The surface this antibody Fv covers on MJ1618, an uncharacterized protein from Methanocaldococcus jannaschii, is mostly loops, with a little helix and strand. It mixes tyrosines and prolines with polar and charged side chains.

Target sequence: MITMKIIKTEYDKIKPYITKDGSIIRELLHPNIYKGVKQSLAEAIVPVGSKTLLHKHYTSEEIYYILEGRGLMTLDNEKFEVKKGDTIYIPPKTPHKIENIGNVPLKILCCSYPPYSHEDTEILE

Starting Fv: VH: QITLKESGPTLVKPTQTLTLTCTFSGFPLSIDSVSASWIRQPPGKALEWLASIFSYDYTVYNPSLKSRLTVTKDTSKNQVVLTMTNMDPVDTATYYCARVRRLTFDYWGQGTLVTVSS VL: DIQMTQSPSSLSTSVGDRVTITCRASQDIRSDLAWYQQKPGKAPKLLIYDASKLRSGVASRFSGSGSGTDFTFTISSLQPEDVATYFCQQTYTFLFTFGQGTKLEIK

Backbone model:
């Protein structure tokens, strides 16, 4: 008999919202819903012709994984292009933003440790 | 308006465990995403950071004291609790709690003097 | 540990004078530095964050500058109510450390 609680979310049942940085976000997993998880996972969508606001997280590190599209990443003082399949590490307190430079929506998985928090996030522009 | 207040004993004997509570008032119903720190100041001396508890219980301790410190958050009571074991006369200080934002301490409690004496 | 060293340890000057206090970090901390004022018997008060950004409600005679390892706190024209101990705090790591403080007096 299995007694482990299974934590699974379904994409189509998650309501998107817009965050401080202007991205369209689905929180795929977060401790607000599943108490005790130590990370958060979200999908961010940057529409064609759009970019996120420059921002940083005071405590969280992040991993971006590019699901679809092409982007121009700003990370601290560096700029570089990213495409489907690319992975970017973002240290705590590191200013970053991403611009959609392609012709389809830019879709990004964002993993955060500690979990994403509005209070931990500073908009810089 | 946000205010913070420290509460707990003002006199502790050597080797005893100190427990201090910081109560937040005027804050949103949940402080789960709010960060707090404990800082102490021996009489006439510099400030020393003890510990911080960030959003969703991410906790960091001063390495020189970490074996003696525990910080917890009770979001239902809007409280942050410090426990410090094996108190010694050198630990006599004013103990402050503070709200952390932008990794700075923008709201402080009034402080409570804790004297460690036989 | 990132050590923060303030200079001078005490300072006595006249009302209306320009006051300069320095803080040096033992390593590059970018602009991750705060300045606090502490009056006798009171809790510290945050004045400046991110090296140069003035907290809302703080008088404009207070300012901060610097980056890397060397930081400066300035009072452009000393007022009687500015008698206090001032100290810096690095915010570069989560293991916060403070300067030892500078006691400011009016002569």
């Amino acid at each position: 008999m299995i007694t482990m609680k299974i934590i699974k979310t379904e994409y189509d049942k998650i309501k998107p919202y817009i965050t401080k940085d202007g991205s369209i976000i689905r929180e795929l997993l977060h401790p607000n819903i599943y108490k005790g998880v130590k990370q958060s996972l979200a999908e961010a969508i940057v529409p064609v012709g759009s970019k996120t606001l420059l921002h940083k997280h005071y405590t969280s590190e992040e991993i971006y994984y590019i699901l679809e599209g092409r982007g121009l990443m700003t990370l601290d003082n560096e700029k570089f292009e990213v495409k489907k399949g690319d992975t970017i590490y973002i240290p705590p307190k590191t200013p970053h933003k991403i611009e959609n430079i392609g012709n389809v929506p830019l879709k990004i998985l964002c993993c955060s440790y500690p979990p994403y928090s509005h209070e931990d996030t500073e908009i810089l522009e | 308006q946000i205010t913070l207040k420290e509460s707990g004993p003002t006199l502790v004997k050597p080797t005893q465990t100190l427990t201090l509570t910081c109560t937040f008032s005027g804050f949103p119903l949940s402080i789960d995403s709010v960060s707090a720190s404990w800082i102490r100041q021996p009489p006439g001396k510099a400030l020393e950071w003890l510990a911080s508890i960030f959003s969703y219980d991410y906790t960091v301790y001063n390495p020189s004291l970490k074996s003696r410190l525990t910080v917890t958050k009770d979001t239902s009571k809007n409280q942050v609790v410090l426990t410090m074991t094996n108190m010694d006369p050198v630990d006599t200080a004013t103990y402050y709690c503070a709200r952390v934002r932008r990794l700075t301490f923008d709201y402080w409690g009034q402080g409570t003097l804790v004297t460690v004496s036989s | 540990d990132i050590q923060m060293t303030q200079s001078p340890s005490s300072l006595s000057t006249s009302v209306g004078d320009r006051v300069t206090i320095t803080c040096r970090a033992s390593q590059d901390i970018r602009s991750d530095l705060a300045w606090y004022q502490q009056k006798p018997g009171k809790a510290p008060k945050l004045l400046i964050y991110d090296a140069s950004k003035l907290r809302s409600g703080v008088a404009s005679r207070f300012s901060g500058s610097g980056s890397g390892t060397d930081f400066t706190f300035t009072i452009s024209s000393l007022q009687p109510e500015d008698v206090a101990t001032y100290f810096c705090q690095q915010t570069y790591t989560f293991l916060f450390t403070f300067g030892q403080g500078t006691k400011l007096e009016i002569k």

All structures and binding effects here were computed, not measured in a laboratory. Binder residues carry H: or L: for the heavy or light chain and are numbered sequentially along each. Target residues have no prefix, so H30 is a target histidine.

In the predictions, H:I31S + H:Y56F + H:R102K appeared neutral for binding and was not kept. In CDR-H2, phenylalanine at H:56 still lay against H30, P31, N32 and P115, but lost the S117 contact and, lacking a hydroxyl, the hydrogen bond to N32. In CDR-H3, lysine preserved arginine's contact with Y58 and salt bridge to E122. The new serine only grazed K35.

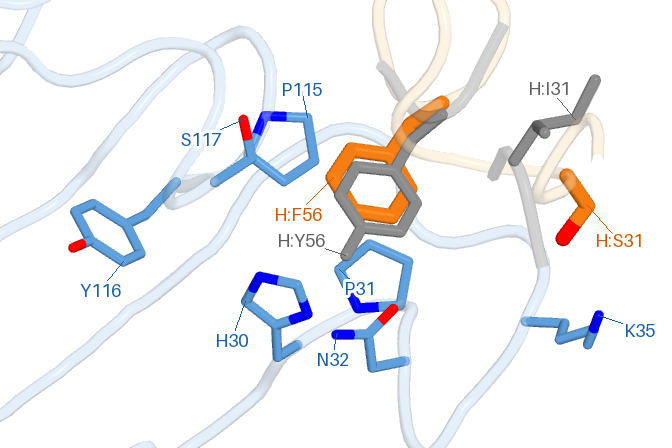
H:Y56F and H:I31S near H30, P31, N32 and K35, with old side chains gray, new ones orange and target residues blue. Here and below, any dashes link polar atoms that lie close in one sampled model; the text follows the consensus of the predictions, so the two can differ.

Applied to the starting binder, H:S55N was predicted to be neutral and was set aside. Asparagine, also small and polar, maintained this CDR-H2 position's hydrogen bond to S117. Two light-chain interactions with K93 disappeared without evident cost.

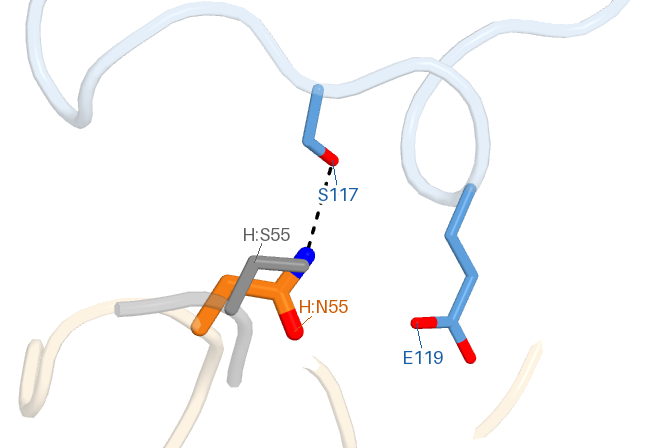
H:S55N beside S117 and E119.

The expected effect of L:Y92E on affinity was negligible, so the starting design stayed. This CDR-L3 residue bonded to K93 through its backbone, which glutamate could do too. The acid added a salt bridge to K93, but H:S55 lost its bond to S117, possibly offsetting any gain.

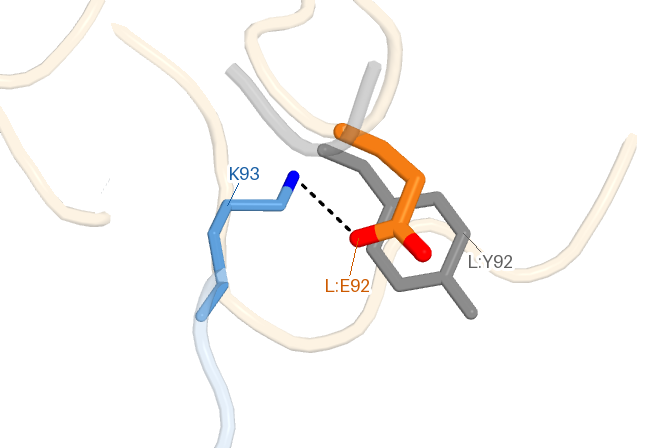
L:Y92E beside K93.

As modelled, H:R102L + L:D32T + L:T91E appeared to compromise binding severely and was dropped. The variant could not be placed reliably on the target. It removed the charges that had paired H:R102 with E122 and L:D32 with K93, a plausible cause, although glutamate at L:91, whose backbone had bonded to K93, may also have interfered.

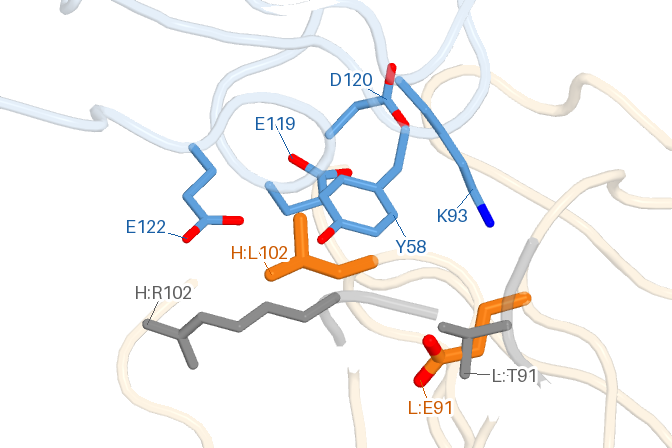
H:R102L and L:T91E with Y58, K93 and E122.

H:V34P was predicted to benefit binding and became the best design so far. Valine at this CDR-H1 position had made no consistent contact, and proline only brushed E119. Its neighbours gained more: H:D32 formed a hydrogen bond to S117, and H:S33 settled against E119. Proline restricts the backbone, so it may have held the loop in a shape suited to the target.

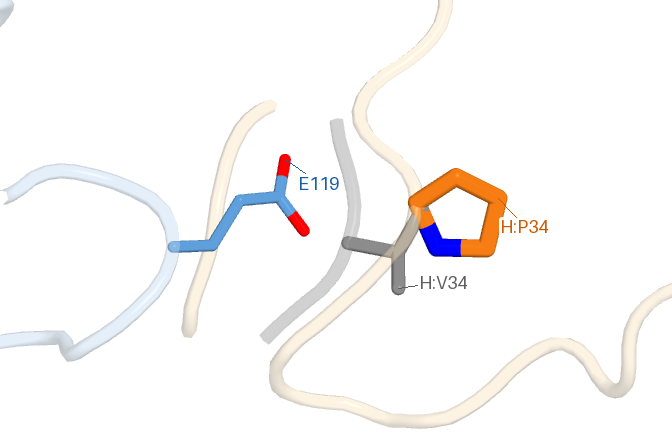
H:V34P beside E119.

For H:D32H + H:S33T + H:P34K, no real change in affinity was expected, and the proline design stayed. Histidine bonded to N32 where aspartate had bonded to S117, and it removed a negative charge near E119. Threonine made less contact with E119, while the lysine backbone bonded to it, as did H:S55. With other contacts lost, including a salt bridge from L:R30 to D76, the exchanges seemed to balance.

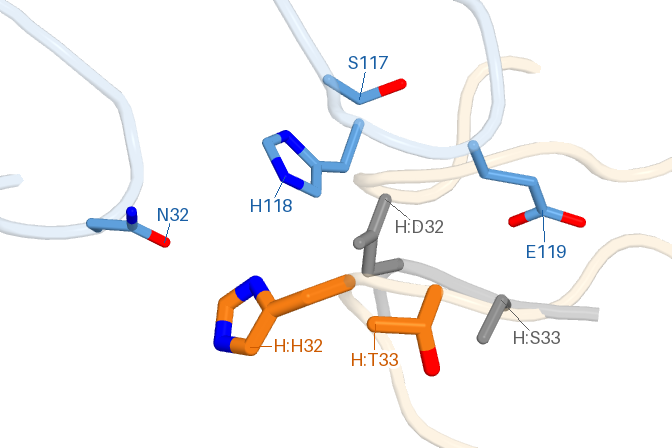
H:D32H and H:S33T with N32, S117, H118 and E119.

In the calculations, H:S35G + H:Y58F + H:R102K appeared to boost binding greatly, and all three mutations were carried forward. Glycine gave up serine's hydrogen bonds to E119, but H:D32 now rested against S117 and bonded to the backbone of H118 and E119. Phenylalanine at H:58 in CDR-H2 kept the contacts with T59, Y113 and P114. Lysine stayed against Y58, without the E122 salt bridge in this model. Glycine may have let CDR-H1 sit more favourably against the target helix, but no variant tested it alone.

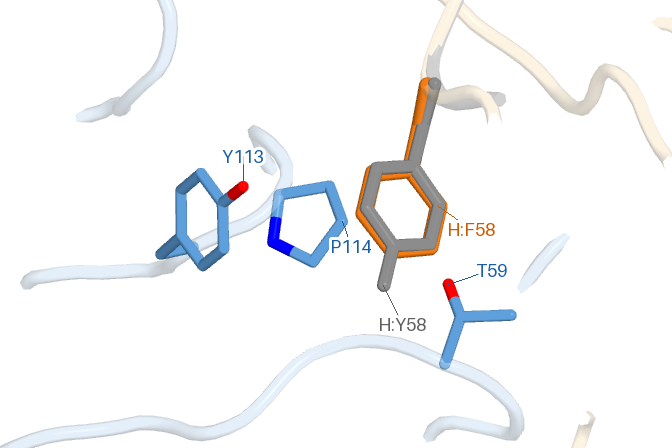
H:Y58F with T59, Y113 and P114.

Applied to this new design, H:K102I + L:Y92Q + L:F94S was predicted to be highly detrimental and was discarded. No dependable complex emerged. Lysine had lain against Y58, L:F94 against T59, and L:Y92 at the edge of K93. Losing two rings while replacing a flexible, charged side chain with a branched, nonpolar one left several possible causes.

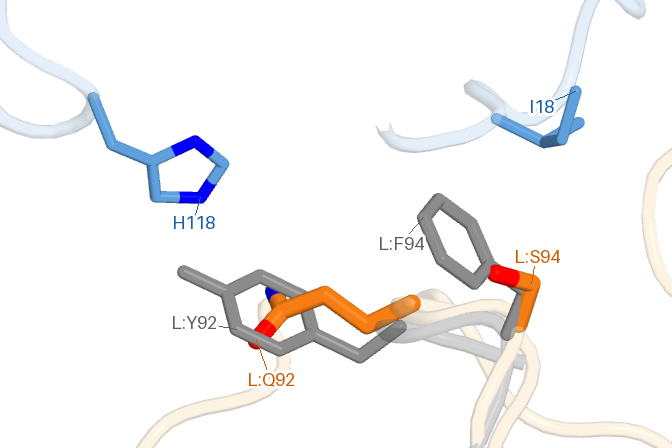
L:F94S and L:Y92Q with I18 and H118, the old binder laid onto the new pose.

The computed effect of H:I31T on affinity was slightly beneficial, and it was kept. Isoleucine in CDR-H1 had skimmed N32, threonine made no lasting contact, and H:L103 lost its contact with K93. The contacts do not explain this small gain.

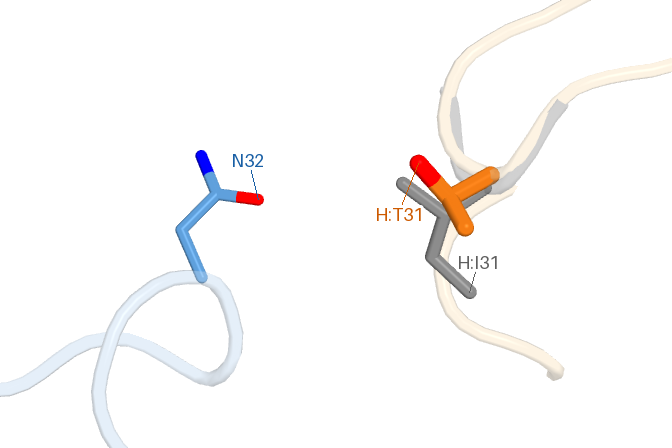
H:I31T near N32.

In the models, H:D32N + H:Y56F + L:F94T appeared to weaken binding and was not adopted. Asparagine kept the hydrogen bond to S117 but lost those to the H118 and E119 backbone. A carboxylate is well suited to accepting bonds from backbone amides, which suggests why the neutral replacement might do less well. Phenylalanine also lost the bond to N32, while threonine still touched T59.

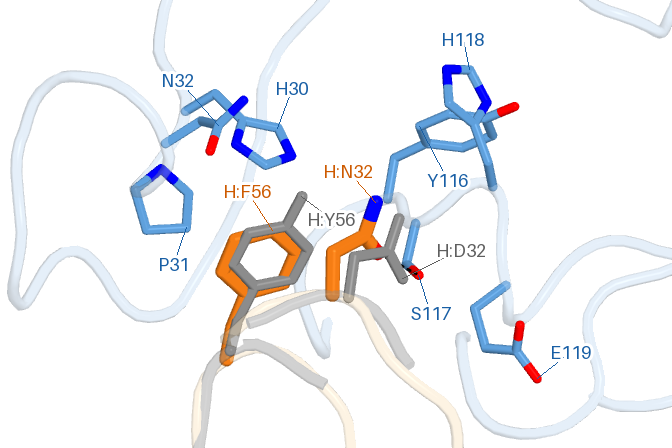
H:Y56F and H:D32N with H30, P31, N32, S117, H118 and E119.

H:Y56F + H:F58Y + L:F94P was predicted to improve binding and became the best design so far. H:F56 covered H30, P31, N32 and S117 without the hydrogen bond, the restored H:Y58 kept the same three partners, and proline gave up the T59 contact. No added contact accounts for the gain. Still, H:Y56F had now appeared in neutral, worse and better variants, suggesting that its companions mattered more than the missing hydroxyl.

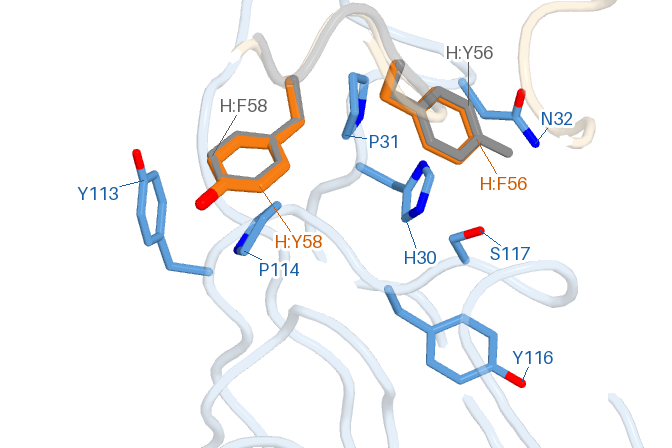
H:Y56F and H:F58Y with H30, P31, N32, Y113 and P114.

The predicted effect of H:Y58L on affinity was strongly detrimental, so tyrosine stayed. The ring had spanned T59, Y113 and P114, whereas leucine reached only P114. The salt bridge from H:K102 to E122, present in the best design so far, also vanished. Since both tyrosine and phenylalanine had served here, this patch seems to need a broad, flat ring more than hydrophobicity alone.

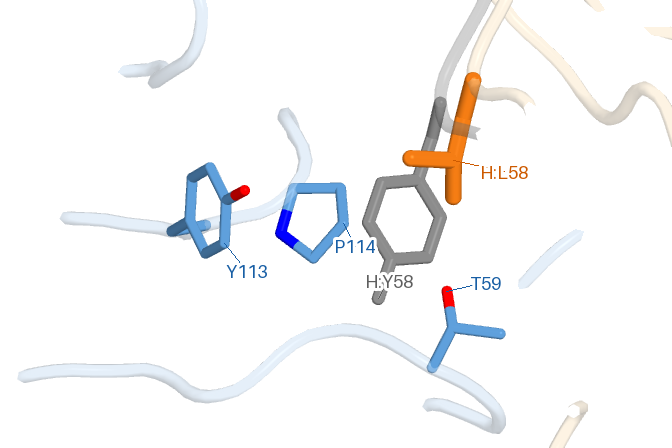
H:Y58L with T59, Y113 and P114.

As computed, H:S55P + H:Y58F + L:F96L appeared to compromise binding and was dropped. Proline traded serine's hydrogen bond to S117 for contact with E119, and phenylalanine missed Y113. H:D32 lost part of its hold, and the E122 salt bridge broke. Neither residue at L:96 engaged the target steadily. Because H:F58 had been tolerated earlier, distortion of CDR-H2 by proline is a reasonable but unproven suspect.

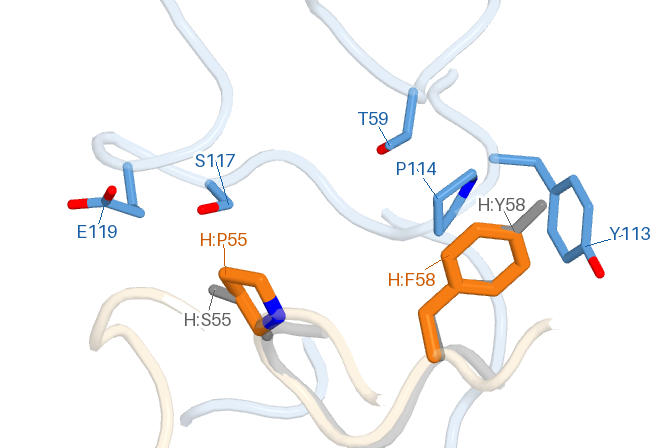
H:Y58F and H:S55P with T59, Y113, P114, S117 and E119.

Applied to the same binder, H:P34N + H:F56S + L:Y92D was predicted to harm binding greatly and was rejected. The modelling gave no trustworthy arrangement to inspect. Serine is much too small to replace a ring covering H30, P31, N32 and S117, and removing the proline beside E119 may have loosened CDR-H1. The part played by L:Y92D, at a position with little contact, was unclear.

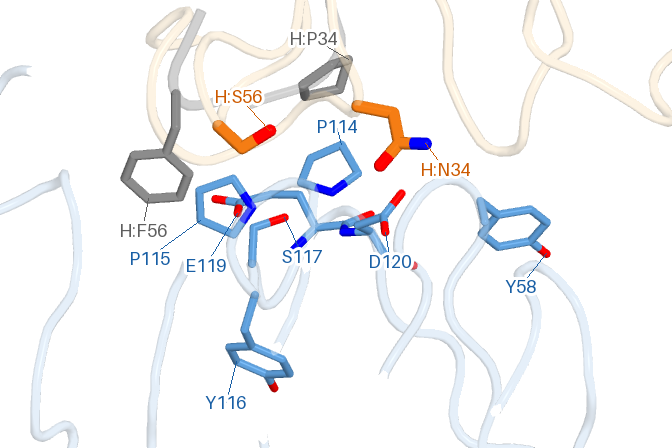
H:F56S and H:P34N with P114, P115, Y116, S117 and E119.

For H:F56T + H:K102Y + L:R30Y, the expected effect on affinity was a large loss, and none was kept. The binder's placement was again uncertain. Along with the H:56 ring went two positive charges, those of H:K102 facing E122 and of L:R30, in CDR-L1, facing D76. Tyrosine could replace neither salt bridge, so any of the three mutations may have contributed.

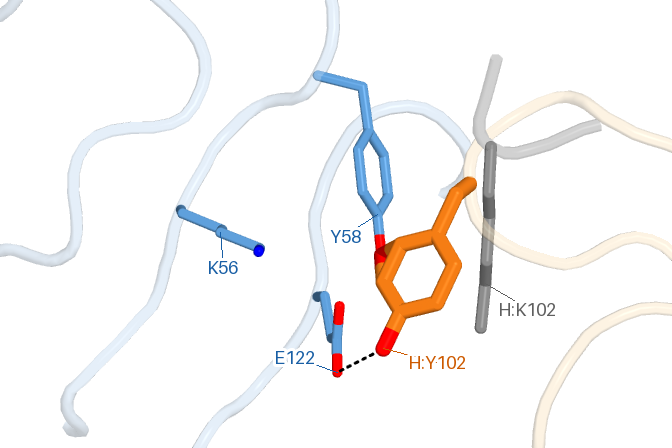
H:K102Y with K56, Y58 and E122.

In the predictions, H:K102M appeared to reduce binding, and lysine was retained. Methionine, similarly long and flexible, still lay against Y58 but could not form the salt bridge to E122. This single mutation gave the cleanest evidence that positive charge matters at H:102.

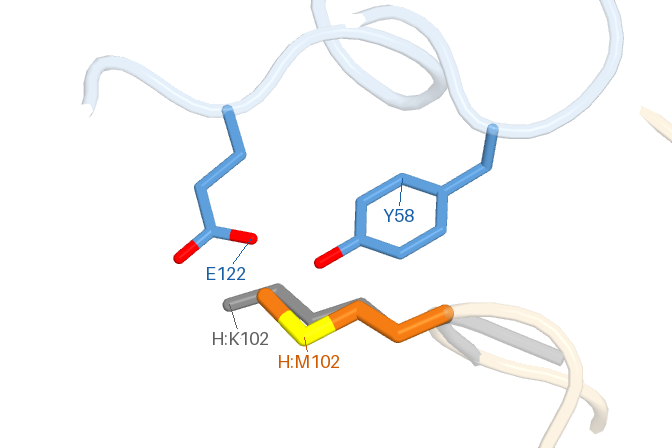
H:K102M with Y58 and E122.

The best design overall carried H:I31T + H:V34P + H:S35G + H:Y56F + H:R102K + L:F94P. It was predicted to bind far better than the start, with a confidently modelled interface.

Final Fv: VH: QITLKESGPTLVKPTQTLTLTCTFSGFPLSTDSPGASWIRQPPGKALEWLASIFSFDYTVYNPSLKSRLTVTKDTSKNQVVLTMTNMDPVDTATYYCARVRKLTFDYWGQGTLVTVSS VL: DIQMTQSPSSLSTSVGDRVTITCRASQDIRSDLAWYQQKPGKAPKLLIYDASKLRSGVASRFSGSGSGTDFTFTISSLQPEDVATYFCQQTYTPLFTFGQGTKLEIK

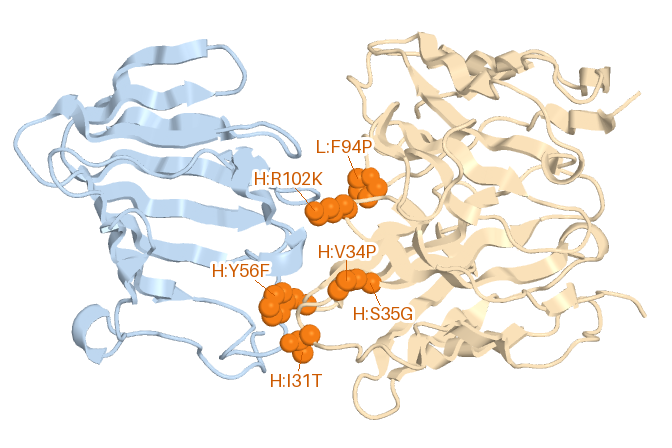
The whole final complex, with the target pale blue, the binder pale orange and side chains that differ from the start as orange spheres.

Against this target, the predictions favor two aromatic rings in CDR-H2: one at H:56 over H30, P31, N32 and S117, and one at H:58 across T59, Y113 and P114. Either phenylalanine or tyrosine can serve. Along S117 to E119, they favor aspartate at H:32 in a loop with proline at H:34 and glycine at H:35, plus a small hydrogen-bonding residue at H:55. H:102 is best long and positive, to lie against Y58 and reach E122. The light chain adds complementary charges, L:R30 for D76 and L:D32 for K93, along with a backbone bond from L:T91 to K93.

The clearest things to avoid are replacing the H:58 ring with leucine and removing the H:102 charge. With less certainty, because these mutations came in groups, the predictions also disfavor small residues at H:56, proline at H:55, asparagine at H:32 and loss of the CDR-L1 charges.